# Reading a nanobody interface: a DUF6881 protein

The target is a DUF6881 domain-containing protein from the bacterium Komagataeibacter, possibly just one domain of it.

Target sequence: MFYLKCLWKHDFGSEQPNVIYCEFDGERTELRKIELYENGQYGVATGTVSTGDTHLADIAVPPLEAINQDPEFEAREITAAEFEGIWQACQP

The binder is a nanobody with three binding loops, CDR1 to CDR3.

Starting sequence: QVKLEESGGGLVQAGGSLRLSCAASGRISIVYGMGWFRQTPGKERELVAAINLRDGRTHYADSVKGRFTISRDNAKSTVYLQMNSLKPEDTAVYYCAARDRSYGQYYWGPGTQVTVSS

This is the structural model for those sequences.
Amino acid sequence: MFYLKCLWKHDFGSEQPNVIYCEFDGERTELRKIELYENGQYGVATGTVSTGDTHLADIAVPPLEAINQDPEFEAREITAAEFEGIWQACQP
Amino acid sequence: QVKLEESGGGLVQAGGSLRLSCAASGRISIVYGMGWFRQTPGKERELVAAINLRDGRTHYADSVKGRFTISRDNAKSTVYLQMNSLKPEDTAVYYCAARDRSYGQYYWGPGTQVTVSS
């Protein structure tokens, strides 16, 4: 399993998420996703669950280098523990 | 889960006009921008025009500025490219593109040929 955190630097305020967390497999298929909004709202997604506007993408996660070529996005690899901490905080 | 369908391509004389349309369907809530790219054989796709689907801000390549206009319908599911004062250099396959908020990736349409004869 692989994990990333991605910042999205935009000026849409709370209409769009500004932090994205993703768990993905060796084929780069998204398995779990968290989207955080600047107003403290969030969405989560799995293969069977989607809250709000948060959904798993149907295209593979790009390499981190490719994501980071766009100045609007800033992505880095994170640990399973860091992802799981955020995931659990977003559960009811 | 986003599908793009282009129309409006074809053959036109230099100095003429053409209007391209692109309809988006599926999970359009994940799309924050749409636009048009073009590609000639042996070259990479180049951005032609883009529109922000939240606030309507537009961007154009320098080579088309003043000649092409991107616009959208009120439902924000269809975008248009009005292409005026066409030149033979505008000959290319034109691709509709939608930007996914997951990492800024693109969904692509199948492309439509635009051919400008002298």

The target site spans strand residues such as Trp8, Lys33, Glu35 and Phe73, loops bearing Phe12, Glu30 and Asp53 to Pro62, and a helix containing Ile67.

All structures and binding outcomes here come from computation, not measurement. Numbering runs sequentially along each chain, without an antibody scheme. Each variant alters the working design, the best nanobody so far, and is compared with it.

## Variant 1

What follows from combining p.Arg27Trp in CDR1, p.Arg57Tyr in CDR2, and p.Arg101Ile and p.Tyr103Phe in CDR3?

Prediction: The variant comes out far behind, with no reliable binding pose. In the working design, the three arginines meet target His55, Asp11 and Glu35, respectively, and Tyr103 hydrogen-bonds to target Glu30. Losing so much polar chemistry may be costly, but no single substitution can be blamed.

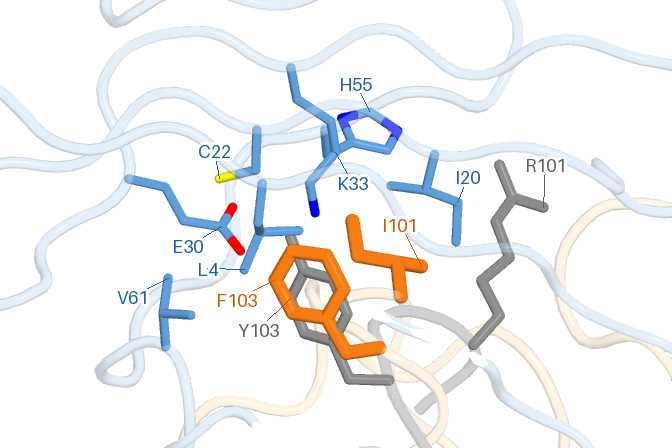
Binder p.Tyr103Phe and p.Arg101Ile with target Glu30, Lys33 and Val61; old side chains are gray, new ones orange and target residues blue. These views use one predicted model apiece and draw its polar contacts as dashes; only those that persist from model to model count as bonds in the text.

## Variant 2

How does p.Gln105Trp in CDR3 fare?

Prediction: It is predicted to be harmful. Gln105 rests against target Ile59 and Pro62, while the tryptophan variant cannot be placed confidently. A bulky, rigid ring may fit poorly here.

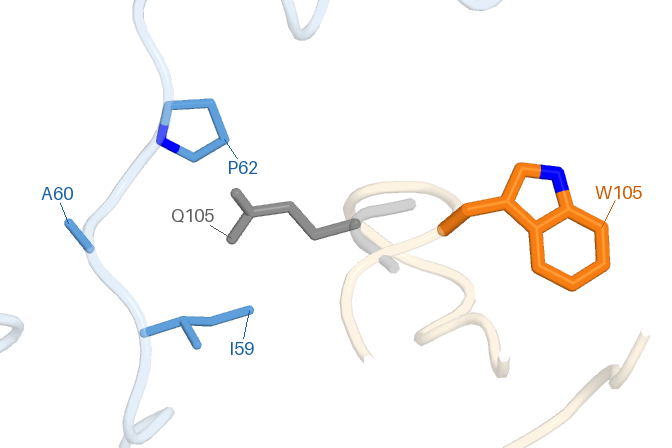
Binder p.Gln105Trp, overlaid on the working design's pose, with target Ile59 and Pro62.

## Variant 3

What does p.Tyr32Glu do in CDR1?

Prediction: Predicted affinity falls. Tyr32 lies against target Trp8 and Phe12, whereas glutamate reaches only Trp8. A negative charge probably suits this aromatic patch poorly.

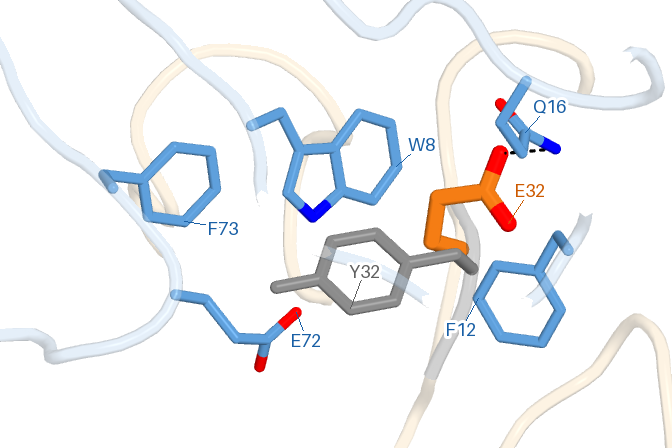
Binder p.Tyr32Glu with target Trp8, Phe12 and Glu72.

## Variant 4

What is the joint effect of p.Tyr32Val in CDR1, p.Asn52Met and p.Arg54Phe in CDR2, and p.Tyr107Arg in CDR3?

Prediction: Together they are predicted to be tolerated, without clear gain, and are not kept. Val32 retains target Trp8 but loses Phe12. Met52 and Phe54 preserve their predecessors' contact with Phe12, and Phe54 adds target Gln16. Arg107 trades a hydrogen bond to target Asp58 for a salt bridge. Gains and losses may cancel.

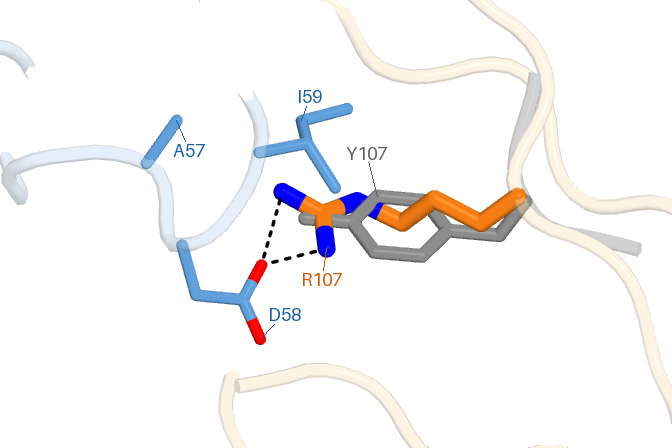
Binder p.Tyr107Arg with target Asp58 and Ile59.

## Variant 5

How does CDR3 respond to p.Ser102Gly, p.Tyr103Val, p.Gly104Lys and p.Tyr107Leu?

Prediction: The set is predicted to be severely damaging, and no dependable pose emerges. It removes the hydroxyls through which Ser102, Tyr103 and Tyr107 bond to target Lys33, Glu30 and Asp58. It also puts a long side chain where Gly104 grazes target Phe73. These effects cannot be separated.

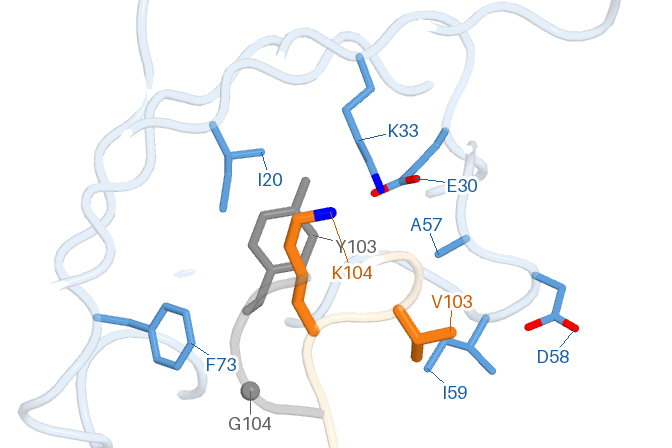
Binder p.Tyr103Val and p.Gly104Lys, overlaid on the working design's pose, with target Glu30, Ile59 and Phe73.

## Variant 6

What happens with p.Arg27Leu in CDR1?

Prediction: It is predicted to be harmless but no improvement, so arginine stays. Leucine keeps the packing against target His55 and gives up the hydrogen bond, suggesting that this bond contributes little.

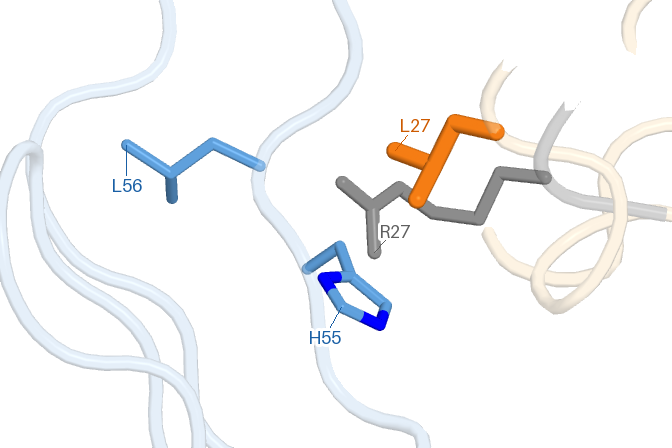
Binder p.Arg27Leu with target His55 and Leu56.

## Variant 7

Where do p.Asn52Phe and p.Arg54Ile in CDR2, plus p.Gly104Val and p.Tyr107Asn in CDR3, leave the design?

Prediction: It comes out far behind in the prediction, with its placement uncertain. Asn52 and Arg54 originally touch target Phe12, and Tyr107 meets target Asp58 and Ile59. Branched valine might strain CDR3 where glycine allows flexibility, but the cause is unresolved.

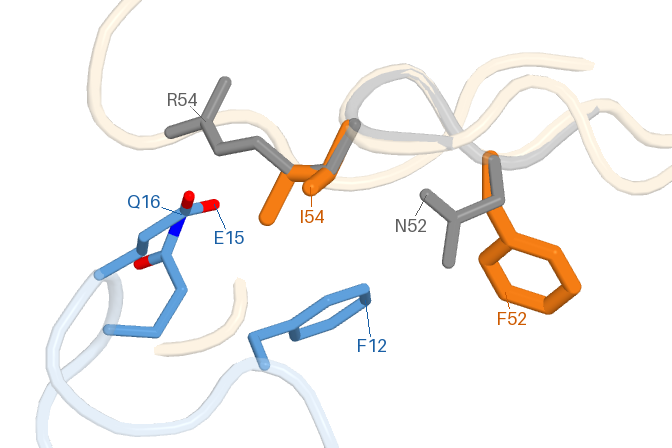
Binder p.Arg54Ile and p.Asn52Phe, overlaid on the working design's pose, with target Phe12, Glu15 and Gln16.

## Variant 8

What is the effect of p.Gln105Ile in CDR3?

Prediction: Predicted affinity drops. Isoleucine touches target Ile59 and Pro62 just as glutamine does, so contacts do not explain the decline. Since tryptophan also loses here, a flexible, polar side chain may be preferred.

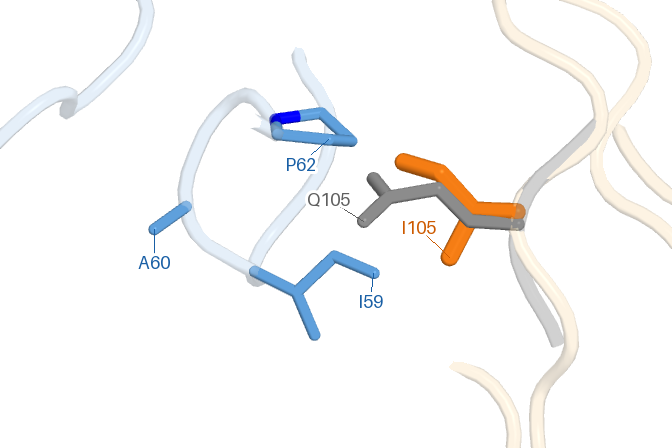
Binder p.Gln105Ile with target Ile59 and Pro62.

## Variant 9

What results from p.Tyr32Ile in CDR1 alongside p.Arg99Asn, p.Tyr103Leu and p.Gln105Trp in CDR3?

Prediction: They are predicted to destabilize the complex greatly, leaving no trustworthy pose. Asparagine cannot reproduce Arg99's salt bridges to target Asp70 and Glu72, and the rings facing target Trp8 and Glu30 disappear. The tryptophan is already unfavorable alone, but the others' shares are unknown.

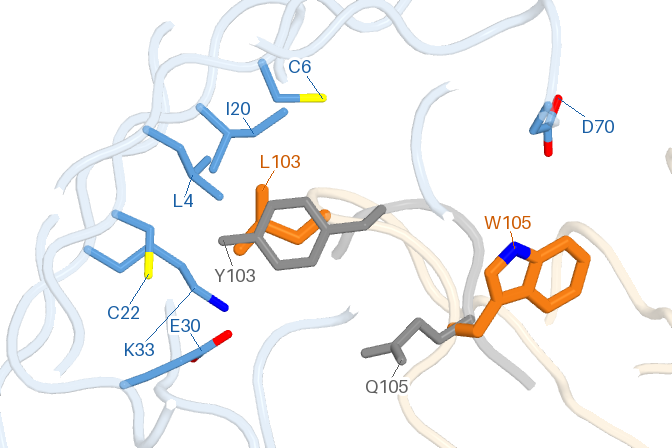
Binder p.Tyr103Leu and p.Gln105Trp with target Ile20, Glu30 and Asp70.

## Variant 10

How does the complex respond to p.Arg101Ser in CDR3?

Prediction: The substitution is predicted to be damaging, and the pose becomes uncertain. Arg101 packs against target Trp8 and Pro17, forms a salt bridge with Glu35, and hydrogen-bonds to Gln16 and the Asp53 backbone. Short, neutral serine presumably cannot span these partners.

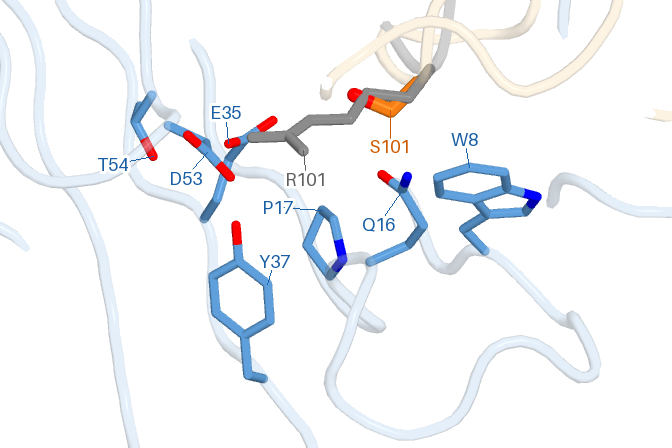
Binder p.Arg101Ser with target Trp8, Gln16, Pro17, Glu35 and Asp53.

## Variant 11

What does p.Arg99Tyr bring to CDR3?

Prediction: Predicted affinity falls sharply, and no convincing pose is found. Arg99 pairs with target Asp70 and Glu72. Tyrosine cannot offset their negative charge, and its ring may also fit badly.

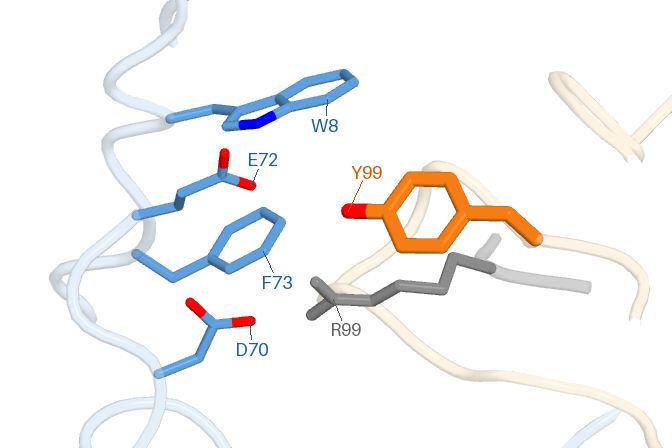
Binder p.Arg99Tyr with target Asp70, Glu72 and Phe73.

## Variant 12

What comes of p.Asn52Tyr and p.Arg54Tyr in CDR2 with p.Ser102Asp and p.Gly104Arg in CDR3?

Prediction: The variant comes out ahead and becomes the working design. Both tyrosines keep contact with target Phe12, while Tyr54 also reaches Glu15 and hydrogen-bonds to Gln16. Asp102 turns a hydrogen bond with target Lys33 into a salt bridge and touches Ala57, though it sits near like-charged Glu35. Arg104 pairs with target Asp70 and packs against Phe73, which glycine only brushes.

Elsewhere, binder Ser29 gains contacts with target Gln16 and Asp53, and binder Asp55 meets Phe12. Binder Tyr103 leaves target Leu4, Cys6 and Ile20. Aromatic packing and charge pairing plausibly help, but the credit belongs to the set.

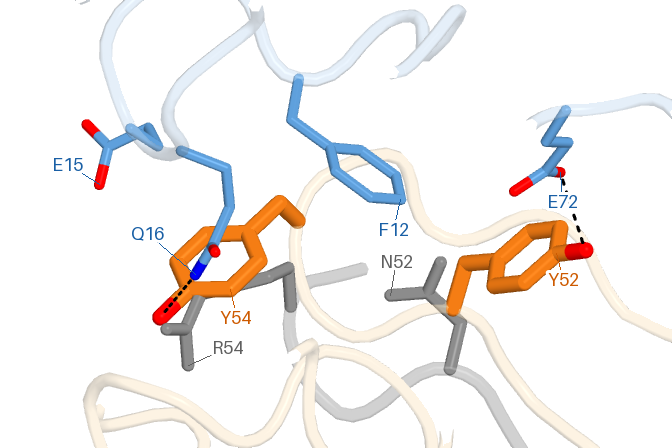
Binder p.Arg54Tyr and p.Asn52Tyr with target Phe12, Glu15 and Gln16.

## Variant 13

How does p.Ser29Asn in CDR1 compare?

Prediction: It comes out behind in the prediction. Asparagine keeps serine's backbone hydrogen bond to target Gln16, along with its bonding and packing at Asp53. The contacts leave the loss unexplained.

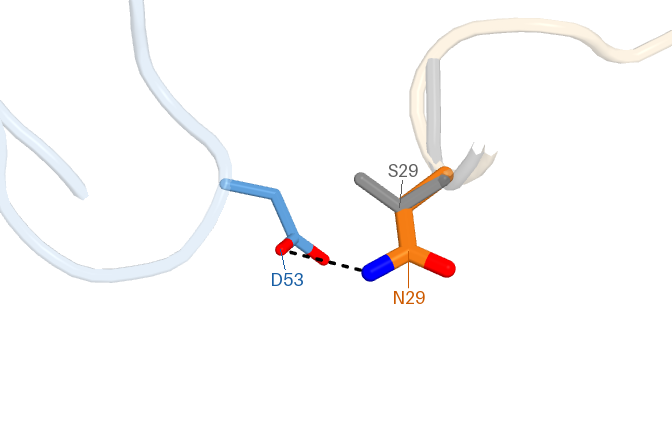
Binder p.Ser29Asn with target Asp53.

## Variant 14

What follows from p.Asp55Asn in CDR2?

Prediction: It is predicted to be advantageous and joins the working design. Binder Asp55 sits close to target Asp11, another negative charge. Similarly shaped but neutral, asparagine preserves the packing against target Phe12 and probably relieves that repulsion.

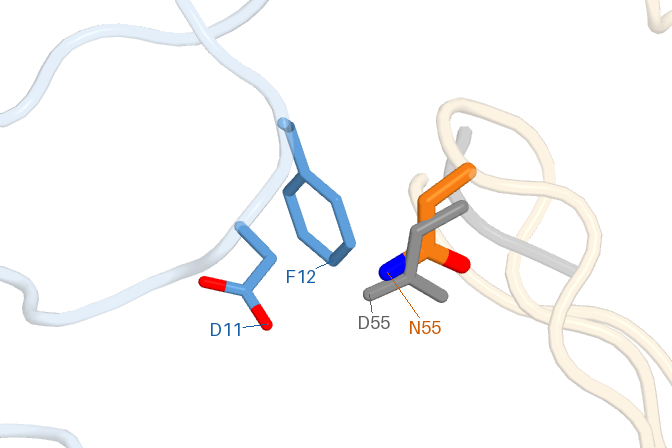
Binder p.Asp55Asn with target Asp11 and Phe12.

## Variant 15

What is the effect of p.Gly33Ile in CDR1?

Prediction: It is predicted to stabilize the complex and is carried forward. Neither residue steadily touches the target. Elsewhere, binder framework residue Lys76 gains a salt bridge to target Glu15, while binder Arg99 loses its bridge to Asp70. The benefit may be indirect, perhaps through the shape of the loops.

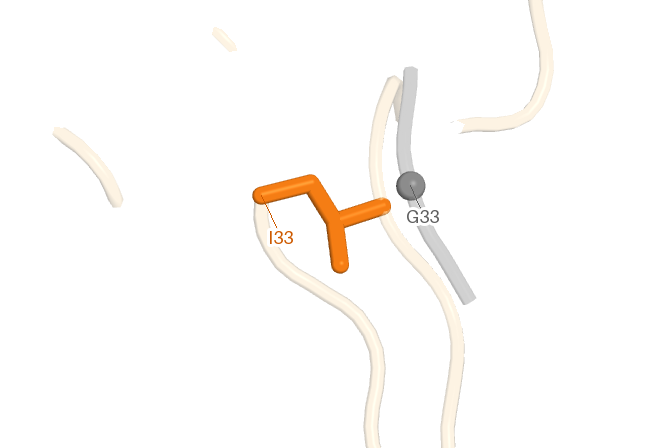
Binder p.Gly33Ile, with no target residue close enough to draw.

## Variant 16

How does p.Tyr103Met in CDR3 fare?

Prediction: It is predicted to be very harmful. Tyr103 hydrogen-bonds to target Glu30 and nestles among Ala57, Ile59, Val61, Pro62 and Ile67; methionine merely skims Pro62. Binder Arg104 and Gln105 also lose hydrogen bonds, to target Ala66 and Asp58, although binder Arg57 gains a salt bridge to Asp11. The ring and hydroxyl appear to anchor CDR3.

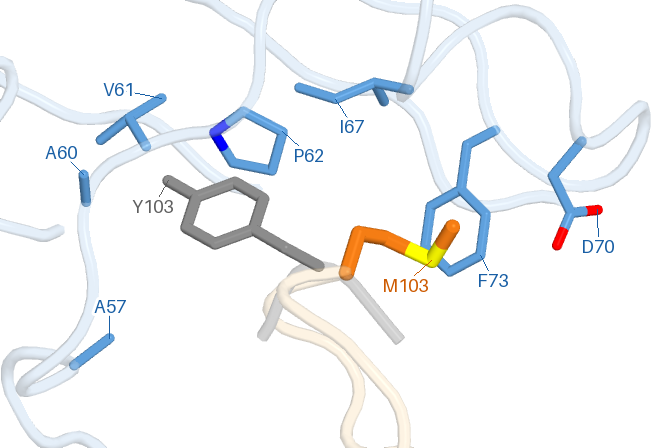
Binder p.Tyr103Met with target Ala57, Val61, Pro62 and Ile67.

## Variant 17

What happens with p.Arg104His in CDR3?

Prediction: Predicted affinity falls steeply. Arg104 now hydrogen-bonds to the backbone of target Ala66 and Ile67. Histidine keeps the packing against Asp70 and Phe73 but bonds to Asp70 instead. Binder Lys76 loses its salt bridge to target Glu15, while binder Arg57 gains one to Asp11. Shorter and mostly neutral, histidine probably serves this helix less well.

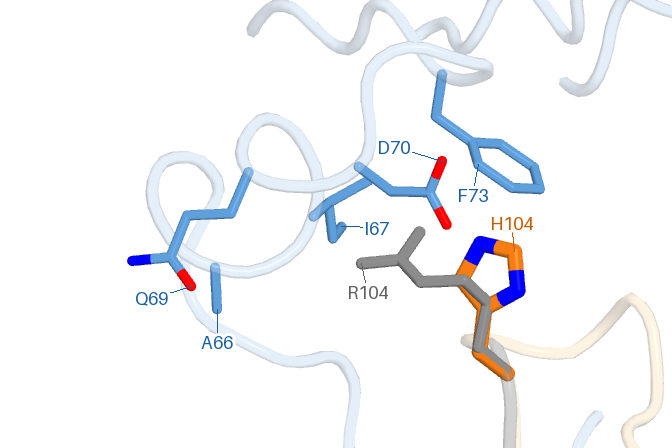
Binder p.Arg104His with target Ala66, Ile67, Asp70 and Phe73.

## Variant 18

What is the combined effect of p.Arg101Met, p.Asp102Trp, p.Tyr103Lys and p.Gln105Met in CDR3?

Prediction: The variant lands far behind, without a credible pose. The new side chains cannot recreate the salt bridges to target Glu35 and Lys33 or the aromatic packing around Val61, and the amide bonding to Asp58 is gone. Any of these losses could contribute.

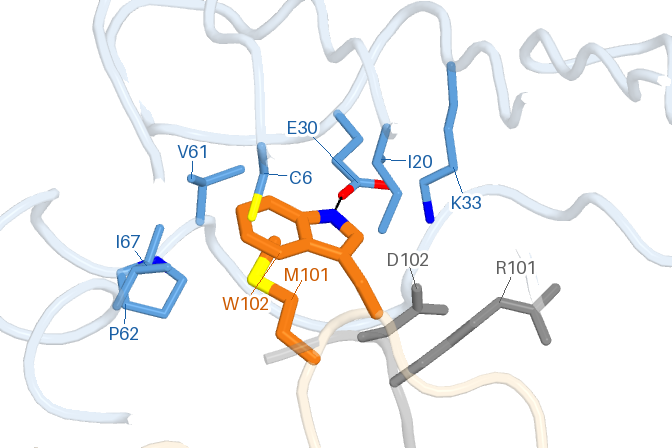
Binder p.Asp102Trp and p.Arg101Met with target Glu30, Lys33 and Val61.

## Variant 19

What does p.Ile30Met do in CDR1?

Prediction: It is predicted to destabilize the complex substantially. Ile30 lightly touches target Asp53 and His55, whereas methionine packs more fully against His55. That does not explain the loss, though branched isoleucine may help shape CDR1.

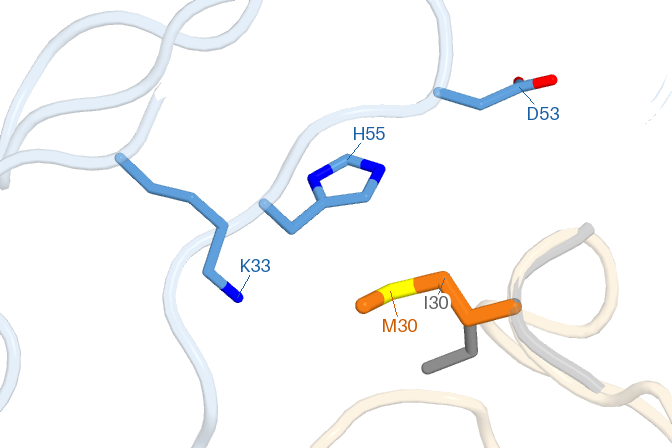
Binder p.Ile30Met with target Asp53 and His55.

## What this target wants from a binder

The best design is variant 15, which comes out far ahead of the start, with a confidently predicted interface. It carries p.Gly33Ile, p.Asn52Tyr, p.Arg54Tyr, p.Asp55Asn, p.Ser102Asp and p.Gly104Arg.

Final sequence: QVKLEESGGGLVQAGGSLRLSCAASGRISIVYIMGWFRQTPGKERELVAAIYLYNGRTHYADSVKGRFTISRDNAKSTVYLQMNSLKPEDTAVYYCAARDRDYRQYYWGPGTQVTVSS

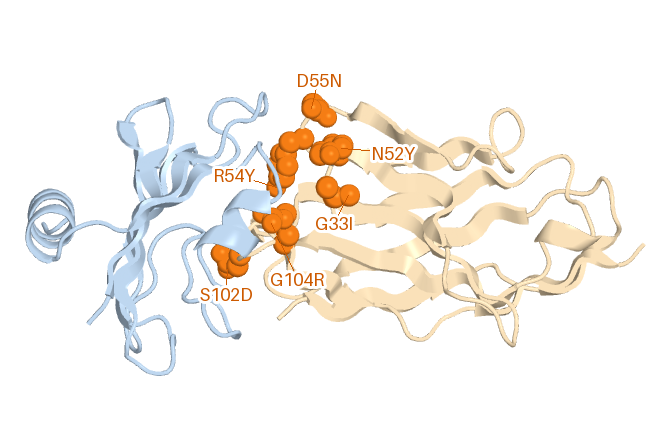
The final complex, with the target pale blue, the binder pale orange and side chains that differ from the start as orange spheres.

The predictions favor an interface centered on CDR3. Binder Arg101 supplies reach and positive charge toward target Glu35, Tyr103 sets a ring among hydrophobic residues and a hydroxyl at Glu30, and Arg104 bonds to the helix backbone. Polar Gln105 meets target Asp58. Binder Asp102 complements target Lys33, although its benefit is never isolated.

Around target Phe12, the predictions favor binder Tyr32 and, as part of a set, Tyr52 and Tyr54, with neutral Asn55 hydrogen-bonding to target Asp11. They also favor Ile33 and retaining Ser29, Ile30 and Arg99, though the final contacts do not fully explain why. Binder position 27 tolerates leucine.

The predictions disfavor acidic residues at binder positions 32 and 55, shorter replacements for Arg101 or Arg104, removal of the Tyr103 ring, and hydrophobic substitutes for Gln105.